The starting design was a 121-residue nanobody that lay against helices and adjoining loops of its target, a LON peptidase substrate-binding domain-containing protein from an Acidimicrobiia bacterium. All structures and outcomes described here were computed, and none was measured.

Target sequence: MEALTPRPIDGTPMFPLGQVLLPSTGMGLHVFEPRFRQLVIDCLASEHDPPELASTLIEHGHEVGGEDERATVGVLAHMQGVEAMPDGRYTFVAIGVRRVRVTEWLDDDPYPRARVESWPDPDADDPTLLGALRTAAQRAEQLRRLIAEAQGGGAVPGELVTDDLPAIGCYQLAAQLPIGPADRHRLLRAPTVRTRFEVLDEVFDDLESMLKFGMT

Starting nanobody: QVQLQESGGGLVQAGGSLRLSCAASGTGYRILVMGWYRQAPGKEREFVAAINLGLNTRYADSVKGRFTISRDNAKNTVYLQMNSLKPEDTAVYYCAVLAENIVTGPLTLYWGQGTQVTVSS

A model of the two together, with the target as the first chain:
Amino acid sequence: MEALTPRPIDGTPMFPLGQVLLPSTGMGLHVFEPRFRQLVIDCLASEHDPPELASTLIEHGHEVGGEDERATVGVLAHMQGVEAMPDGRYTFVAIGVRRVRVTEWLDDDPYPRARVESWPDPDADDPTLLGALRTAAQRAEQLRRLIAEAQGGGAVPGELVTDDLPAIGCYQLAAQLPIGPADRHRLLRAPTVRTRFEVLDEVFDDLESMLKFGMT
Amino acid sequence: QVQLQESGGGLVQAGGSLRLSCAASGTGYRILVMGWYRQAPGKEREFVAAINLGLNTRYADSVKGRFTISRDNAKNTVYLQMNSLKPEDTAVYYCAVLAENIVTGPLTLYWGQGTQVTVSS
């Protein structure tokens, strides 16, 4: 069995996921494939503290929503709580830090690598979005109650908690609802926070409609 | 997690027919609603049709009488029979599935990758 040794990293290690990690949210990951075990080892040995990777949505053989948007958008994440198992597997929590765009995919070695750049929201500090955040939070709470009703009236989890900044709160609301990867990707690639709230409203409309219909 | 496999899209003349299908796979899920949405270039995603576990159906007004949704619960597959197609029906058609994990209980709305339907005049 080959021993894995730390190596210098060229570019940013890219970790394709079946779910979309959103900025300012967390996701537990279980690493078992040999090439991604090498990714973890290289990241732990890197100069970054905490170690870093970028996440992107895994491809299932074709693009969603037109051009190769999945391949151009990702989230830089910090790796926290990395645990090595005796069989060489790893677990950790990926904490989304910021949205990035892929400027160049590099050859795999052995894991995907890319050059990335920060892709901030131009309206991240717009105070006129506070109303949109409050409205979305109220709607999210209503949806959580509807979800509980659809599942037999079990206890509703505790209060929805979000940051007061709309750019952060929007992502955090989405992460606390059962929104699938395609809709999370739509939210992630929205060019502005204002547009992201518009997308969130559409996602909430569709979720609500399907929930109500499922209860009949 | 649930995986969706759509099929049946293509190019068809106005007045023609197509049948879309979407198979939902994954262990440990109970599928509550299956349906279809569509998105034409420059337009918002719009509801087309849905069918629930009790086989109740719902249709958008624009497709009533022309489209028929059906479901095979044993195969977790939804079908959309599209008759009397018009150029206005040209869009990417997305499978939508509301499913819950039987063990953990989270209820999630999943989307397929889409299949192109093009109706030429």
């Amino acid at each position: 069995m080959e021993a894995l040794t730390p190596r210098p990293i060229d570019g940013t290690p890219m970790f394709p996921l079946g779910q979309v990690l959103l900025p300012s949210t967390g996701m537990g990951l279980h690493v078992f494939e040999p090439r991604f075990r090498q990714l973890v080892i290289d990241c732990l040995a890197s100069e970054h503290d905490p170690p870093e990777l970028a996440s992107t949505l895994i491809e299932h053989g074709h693009e969603v929503g037109g051009e190769d948007e999945r391949a151009t958008v990702g989230v830089l994440a910090h790796m926290q709580g990395v645990e090595a198992m005796p069989d060489g597997r790893y677990t950790f929590v990926a904490i989304g830090v910021r949205r990035v765009r892929v400027t160049e995919w590099l050859d795999d070695d052995p894991y995907p690598r890319a050059r990335v750049e920060s892709w901030p929201d131009p309206d991240a500090d717009d105070p006129t979005l506070l109303g949109a955040l409050r409205t979305a939070a109220q709607r999210a709470e209503q949806l959580r109650r509807l979800i509980a009703e659809a599942q037999g009236g079990g206890a509703v989890p505790g209060e929805l908690v979000t940051d007061d900044l709309p750019a952060i709160g929007c992502y955090q609301l989405a992460a606390q609802l059962p929104i699938g990867p395609a809709d999370r990707h739509r939210l992630l690639r929205a060019p502005t926070v204002r547009t992201r709230f518009e997308v969130l409203d559409e996602v909430f409309d569709d979720l609500e409609s399907m929930l109500k219909f499922g209860m009949t | 997690q649930v995986q969706l496999q759509e099929s049946g899209g293509g190019l068809v003349q106005a007045g023609g027919s197509l049948r879309l299908s979407c198979a939902a796979s994954g262990t440990g899920y109970r599928i509550l609603v299956m349906g279809w949405y569509r998105q034409a270039p420059g337009k918002e995603r719009e509801f087309v049709a849905a069918i629930n576990l009790g086989l109740n159906t719902r249709y958008a007004d624009s497709v009533k009488g022309r489209f028929t949704i059906s479901r095979d619960n044993a195969k977790n597959t939804v079908y959309l029979q599209m008759n009397s197609l018009k150029p206005e029906d040209t869009a990417v058609y997305y499978c939508a599935v509301l499913a819950e994990n039987i063990v953990t209980g989270p209820l999630t709305l999943y989307w397929g990758q889409g299949t192109q339907v093009t109706v030429s005049s």

Numbering was sequential along each chain and followed no antibody scheme. In the binder's CDR1 and CDR2, Val33, Ala50, Asn52 and Arg58 gathered around target Phe213. In CDR3, Leu98, Leu107 and Leu109 covered a nonpolar patch formed by target Leu207, Met210 and Leu211, while Glu100 and the Gly105 backbone hydrogen-bonded to target Gln151. From the framework, Arg45 formed salt bridges with target Asp183 and Asp206, and Trp111 lay against the same aspartates.

Each round made replacements in the working design, the best binder up to that point, and was judged against it. Replacements were carried forward only where stated.

In round 1, with Asn52 changed to Gln and Leu109 to Tyr, the binder was predicted to grip the target far worse. Asn52 had hydrogen-bonded to target Thr216 and the Phe213 backbone. Leu109 had rested on target Asp206, Leu207 and Met210, its backbone hydrogen-bonded to those of Pro178 and Gly180. The variant could not be placed reliably, and either larger side chain may have disturbed the fit.

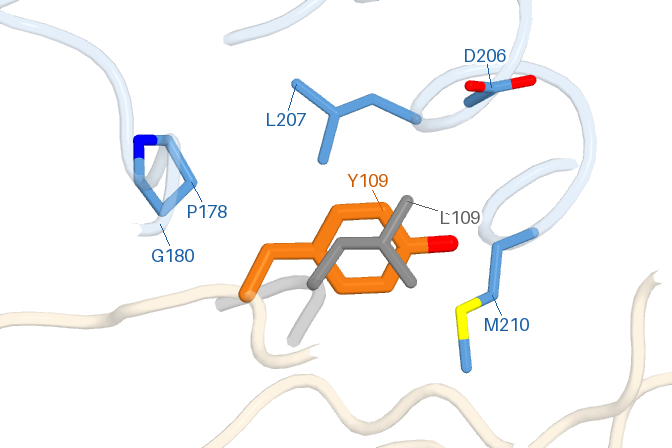
Leu109 to Tyr is shown with the old side chain in gray, the new one in orange, and target Pro178, Gly180, Asp206, Leu207 and Met210 in blue. Each close-up shows one of several predicted models, with close polar atoms joined by dashes; only those that persist from model to model count as bonds in the text.

In round 2, after Asn56 to Trp and Ala96 to Gln, the binder was expected to bind much more loosely. Asn56 had only grazed target Phe213 and Thr216, and Ala96 had grazed Met210. No dependable binding mode emerged, suggesting that light contact need not mean room for a larger residue.

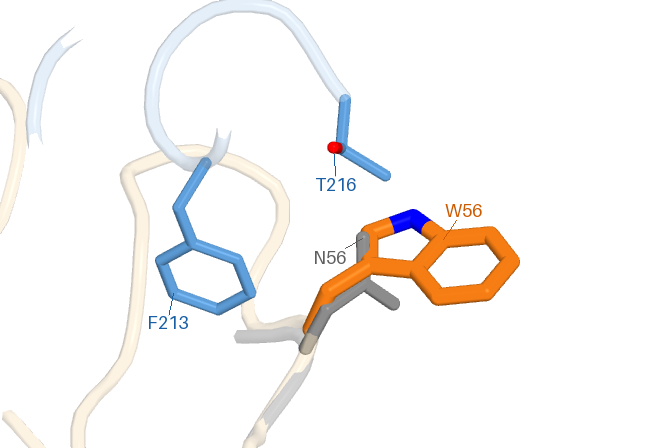
Asn56 to Trp is shown beside target Phe213 and Thr216.

Round 3 changed Ala50 to Gly and Leu109 to Glu, and the prediction was that the binder would bind worse. Gly removed the methyl group that had met target Phe213, while Glu put a carboxylate where Leu109 had touched nonpolar residues and acidic Asp206. Either could have been costly, although the variant's position remained uncertain.

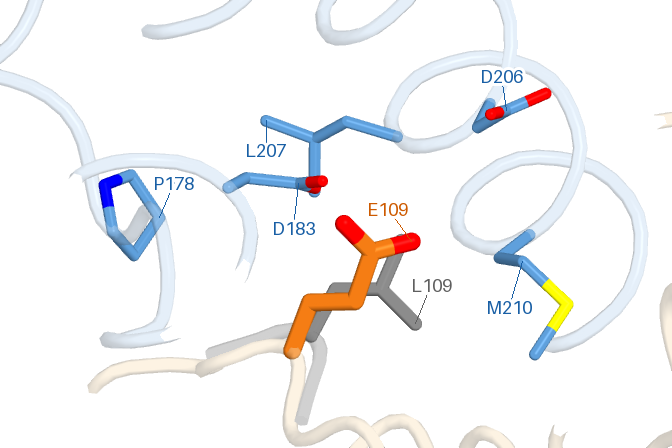
Leu109 to Glu is overlaid on the earlier pose, with target Pro178, Asp183, Asp206, Leu207 and Met210.

Round 4 indicated that if Pro106 were changed to Arg and Leu107 to Asp, modelled binding would be severely compromised. Pro106 had only brushed target Gln151, whereas Leu107 had leaned on Gln151 and Leu211. No trustworthy complex was obtained, but a short, charged Asp would plausibly cover Leu211 poorly.

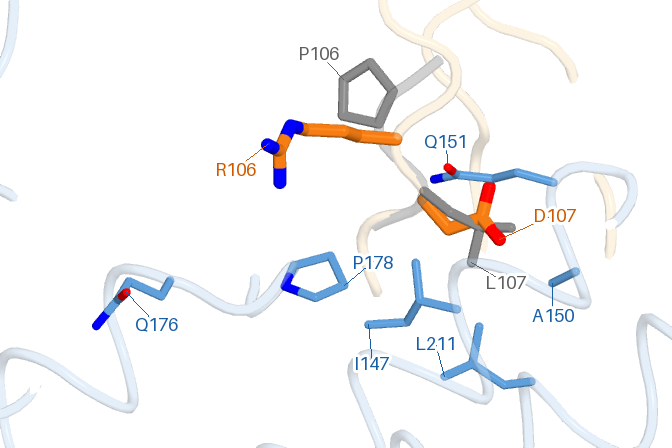
Leu107 to Asp and Pro106 to Arg are shown near target Ile147, Ala150, Gln151, Pro178 and Leu211.

For the round 5 variant, Ile51 to Tyr with Leu107 to Ile, the interface was computed to bind worse. Ile51 had made only glancing contact with target Phe213, and the new contacts could not be established. The bulk of Tyr, or the earlier branching of Ile beside target Gln151 and Leu211, might have been responsible.

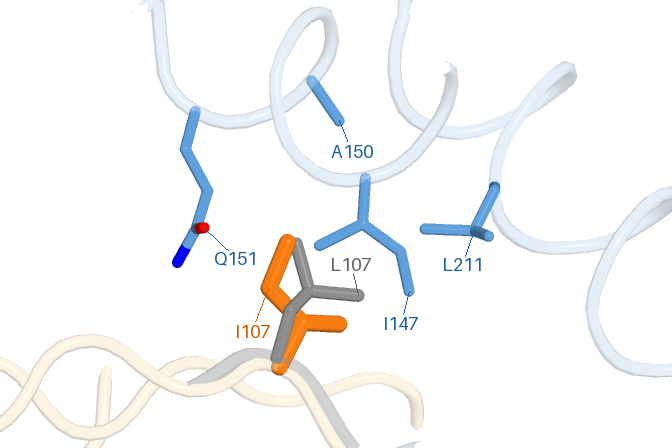
Leu107 to Ile is shown with target Ile147, Ala150, Gln151 and Leu211.

In round 6, with Val33 to Trp and Asn56 to Ser, the predicted grip was far weaker. Val33 had fitted against target Met210 and Phe213, while Asn56 had been peripheral. The variant found no convincing placement, possibly because an indole was too large for the space Val had occupied.

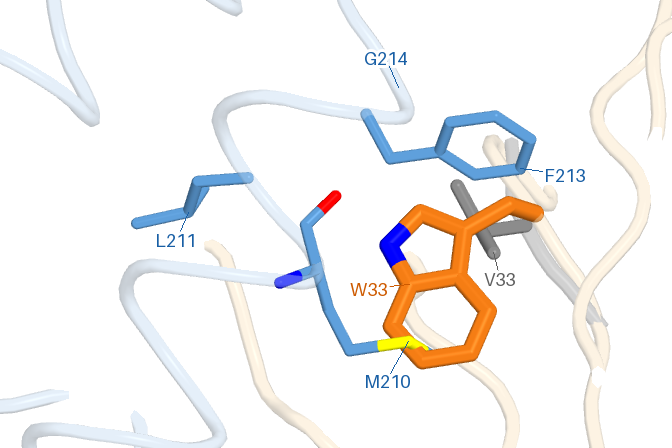
Val33 to Trp is overlaid on the earlier pose, with target Met210, Leu211, Phe213 and Gly214.

In round 7, after Pro106 to Lys and Leu107 to Tyr, the binder was predicted to bind more tightly. Lys106, like Pro, scarcely reached target Gln151. Tyr107 kept the contacts with target Gln151 and Leu211 and added Ile147, Ala150 and Pro178, although binder Thr108 came away from Pro178. The gain may have reflected the ring's wider coverage or a loop freed from proline's constraint. Both replacements entered the working design.

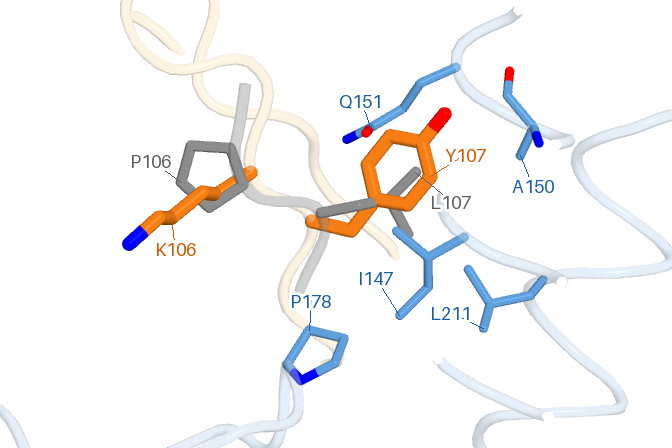
Leu107 to Tyr and Pro106 to Lys are shown with target Ile147, Ala150, Gln151, Pro178 and Leu211.

Round 8 changed Val33 to Tyr and Ile51 to Tyr, and the prediction was that the binder would bind far worse. It adopted a different pose, in which Tyr33 met target Gln80 instead of Met210 and Phe213, and Tyr51 had no consistent partner. The original arrangement may have been unable to accommodate one or both rings.

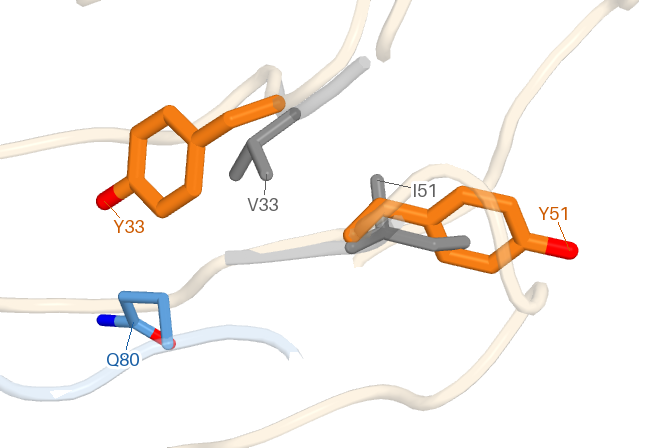
Val33 to Tyr and Ile51 to Tyr are shown with target Gln80, the old binder overlaid on the new pose.

Round 9 indicated that if Val33 were changed to Gly and Leu109 to Thr, computed binding would be badly impaired. Both original side chains had touched target Met210, and both replacements offered less nonpolar surface. Loss of that cover was a plausible cause, though no reliable pose was available to confirm it.

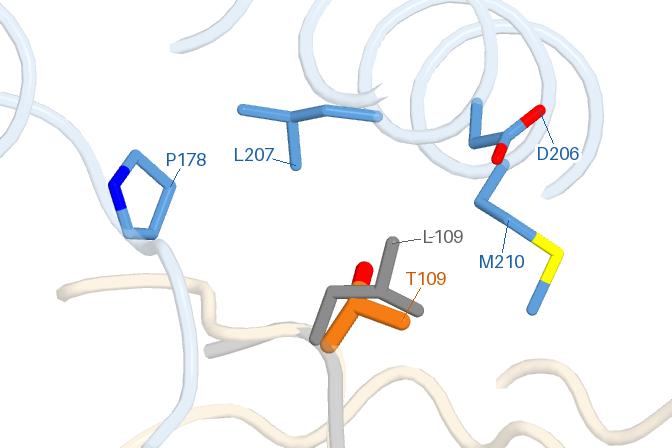
Leu109 to Thr is overlaid on the earlier pose, with target Pro178, Asp206, Leu207 and Met210.

For the round 10 variant, Glu100 to Gln with Tyr107 to Leu, the interface was predicted to bind better. Glu100 by then had no stable contact, and Gln100 only brushed target Gln151. Leu107 covered less than Tyr had, keeping target Ala150 and Gln151, but its backbone gained a hydrogen bond to Gln151. The bonds from binder Asn52 to the Phe213 backbone and from binder Gly105 to Gln151 were lost, so the contacts did not readily explain the improvement. Both replacements were kept.

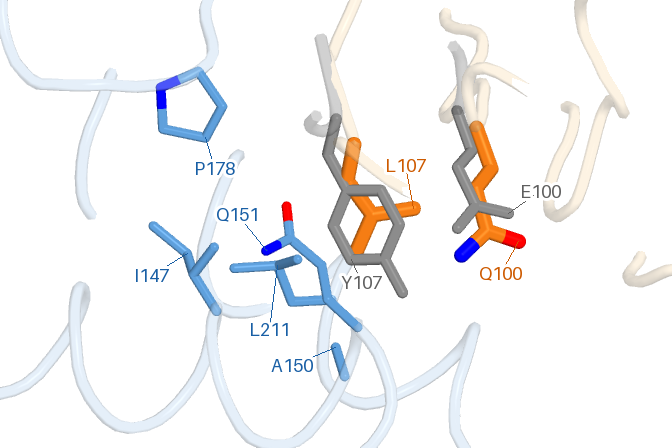
Tyr107 to Leu and Glu100 to Gln are shown with target Ile147, Ala150, Gln151, Pro178 and Leu211.

In round 11, with Ile31 to Phe and Asn56 to Asp, the binder was computed to grip the target better. Neither residue at position 31 engaged the target consistently, and Asp56 skimmed target Phe213 as Asn had. The contacts gave no explanation, although an effect on loop shape or charge was possible. Both replacements joined the working design.

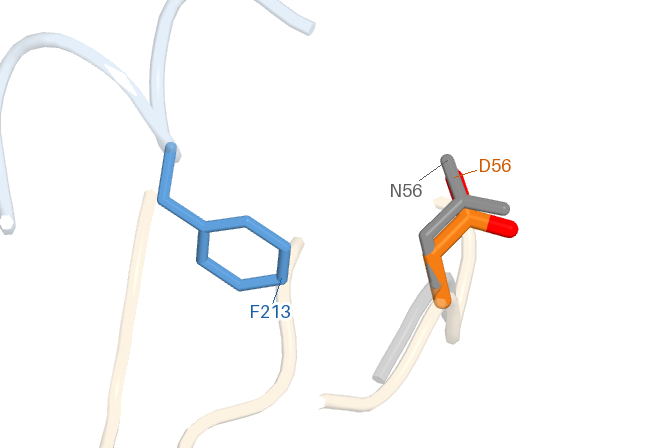
Asn56 to Asp is shown beside target Phe213.

In round 12, after Leu107 to His and Thr108 to Val, the binder was expected to bind about as before. His107 retained Leu's contacts, reached target Leu211 and added a side-chain hydrogen bond to Gln151. Val108 kept target Pro178 but lost Ile179, while binder Asp56 settled against target Phe213. Gains and losses may have cancelled, and the working design was unchanged.

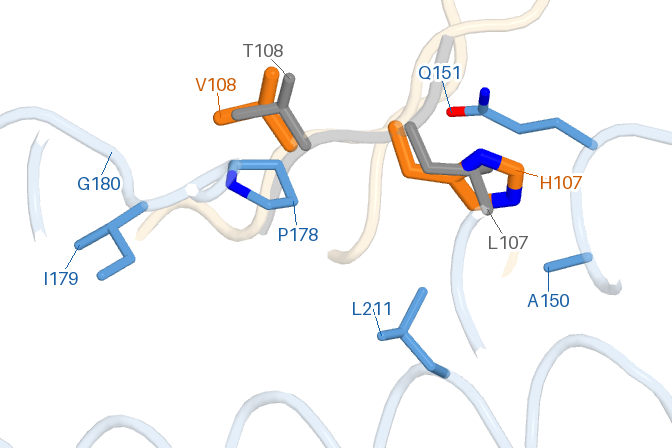
Leu107 to His and Thr108 to Val are shown with target Ala150, Gln151, Pro178, Ile179 and Leu211.

Round 13 changed Asn52 to Ser and Ile102 to Leu, and the prediction was that the binder would bind about equally well. Ser52 lay against target Phe213 as Asn had, and position 102 had no lasting contact in either form. A small polar residue apparently sufficed at position 52, but neither replacement was retained.

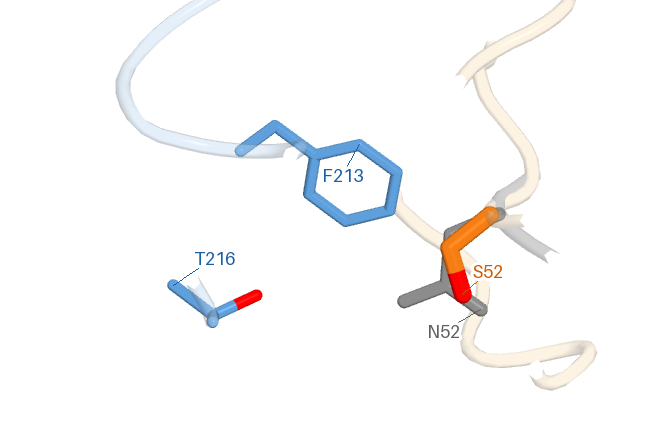
Asn52 to Ser is shown beside target Phe213 and Thr216.

Round 14 indicated that if Ala96 were changed to Ile and Leu98 to Tyr, predicted binding would be greatly weakened. Leu98 had sat on target Met210 and Leu211, with Ala96 at the edge of Met210. Enlarging both may have crowded this helix, though the variant's placement was too uncertain to tell.

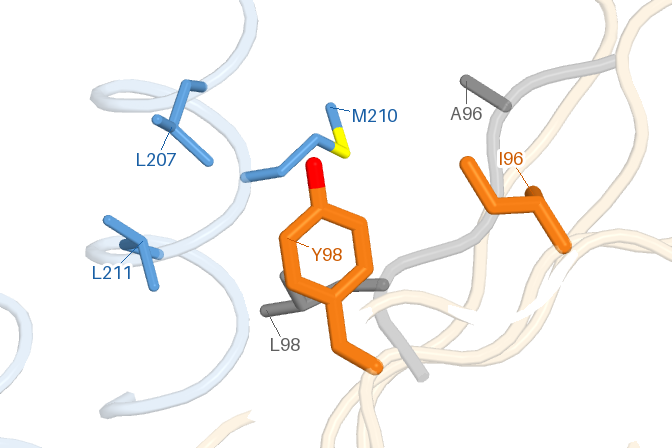
Leu98 to Tyr and Ala96 to Ile are shown with target Leu207, Met210 and Leu211.

For the round 15 variant, Leu98 to Asp with Thr108 to Lys, the modelled interface bound far worse. Charges replaced side chains that had met nonpolar target residues, Met210 and Leu211 for Leu98, and Pro178 and Ile179 for Thr108. No credible pose resulted, perhaps because stripping water from charged groups is costly on such a surface.

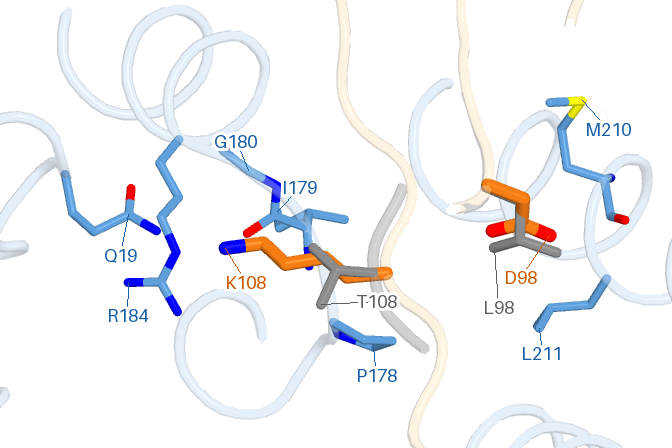
Leu98 to Asp and Thr108 to Lys are overlaid on the earlier pose, near target Pro178, Ile179, Arg184, Met210 and Leu211.

In round 16, with Ile51 to Phe and Leu109 to Met, the binder was predicted to grip far worse. Phe51 remained marginal to target Phe213, and Met109 preserved Leu's backbone bonds and nonpolar contacts while also touching target Asp206. Binder Asp56 gained contact with Phe213. However, binder Leu107 lost target Ala150 and its backbone bond to Gln151, and took over contact with Pro178 from Thr108. The penalty may therefore have arisen from rearranged neighbours in CDR3.

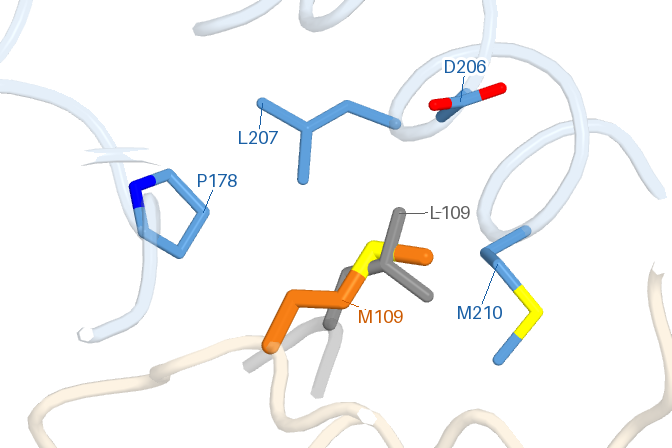
Leu109 to Met is shown with target Pro178, Asp206, Leu207 and Met210.

In round 17, after Asn52 to Tyr and Leu98 to Trp, the binder was expected to bind much more loosely. The original residues had already reached target Phe213, Met210 and Leu211 between them, so large rings may have held the binder off this helix. The new contacts could not be determined with confidence.

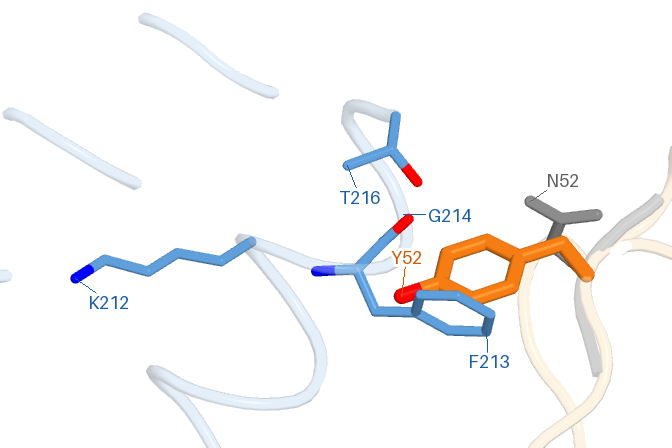
Asn52 to Tyr is overlaid on the earlier pose, with target Lys212, Phe213, Gly214 and Thr216.

Round 18 changed Ile51 to Tyr and Thr57 to Asn, and the prediction was that the binder would bind far worse. Both original residues had only grazed target Phe213, and the variant had no well-defined pose, so contacts did not account for the loss. These beta-branched residues may instead have supported the shape of CDR2.

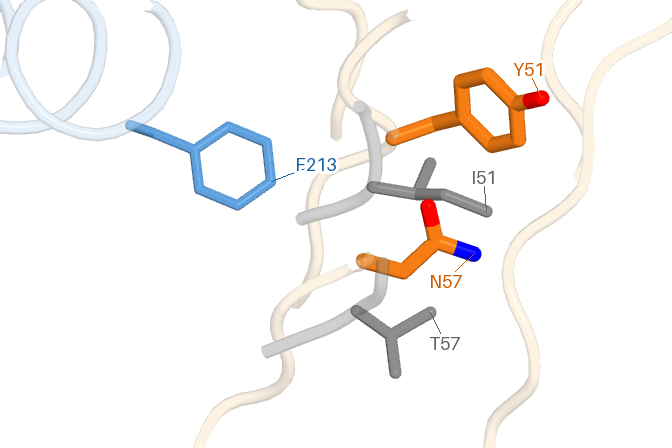
Ile51 to Tyr and Thr57 to Asn are shown beside target Phe213.

The best design overall was the one reached in round 11, which had a confidently modelled interface and was predicted to bind far better than the start. It carried Ile31 to Phe, Asn56 to Asp, Glu100 to Gln and Pro106 to Lys, position 107 having returned to Leu.

Final nanobody: QVQLQESGGGLVQAGGSLRLSCAASGTGYRFLVMGWYRQAPGKEREFVAAINLGLDTRYADSVKGRFTISRDNAKNTVYLQMNSLKPEDTAVYYCAVLAQNIVTGKLTLYWGQGTQVTVSS

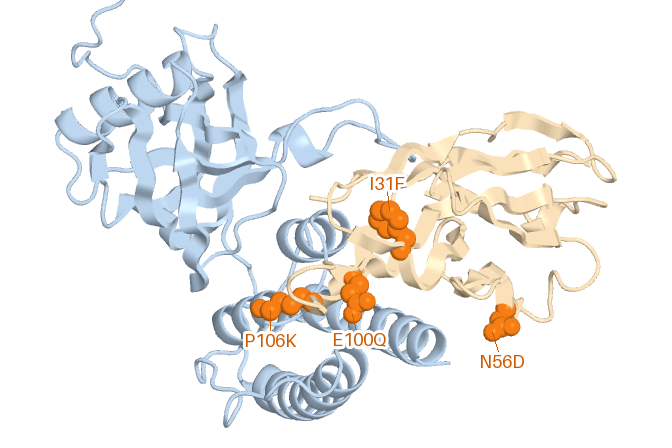
The whole final complex is shown with the target in pale blue, the binder in pale orange and side chains differing from the start as orange spheres.

Taken together, the predictions favored moderately sized aliphatic side chains against the target helix bearing Leu207, Met210, Leu211 and Phe213. Binder Val33, Ala50, Leu98 and Leu109 supplied these, with Arg58 and a small polar residue at position 52, Asn or Ser, also meeting Phe213. The favored interface retained the backbone bonds from Leu109 to target Pro178 and Gly180, flanked by binder Thr108 and Tyr110. The target's acidic Asp183, Glu202 and Asp206 were answered by the positive charge of framework Arg45, with aromatic Tyr37 and Trp111 alongside.

Binder position 107, facing target Ala150 and Gln151, appeared more permissive, as Leu, Tyr and His each occurred in variants that held or improved predicted binding, whereas Asp and Ile did not. The lasting replacements all lay at positions with little or no target contact in the final complex, and because replacements came in pairs, none could be credited or blamed alone. The predictions thus favored varying the periphery while preserving the central fit, and avoiding aromatic bulk at positions 33, 51, 52 and 98, larger residues at 96, acidic residues at 98, 107 and 109, and departures from Leu at 109.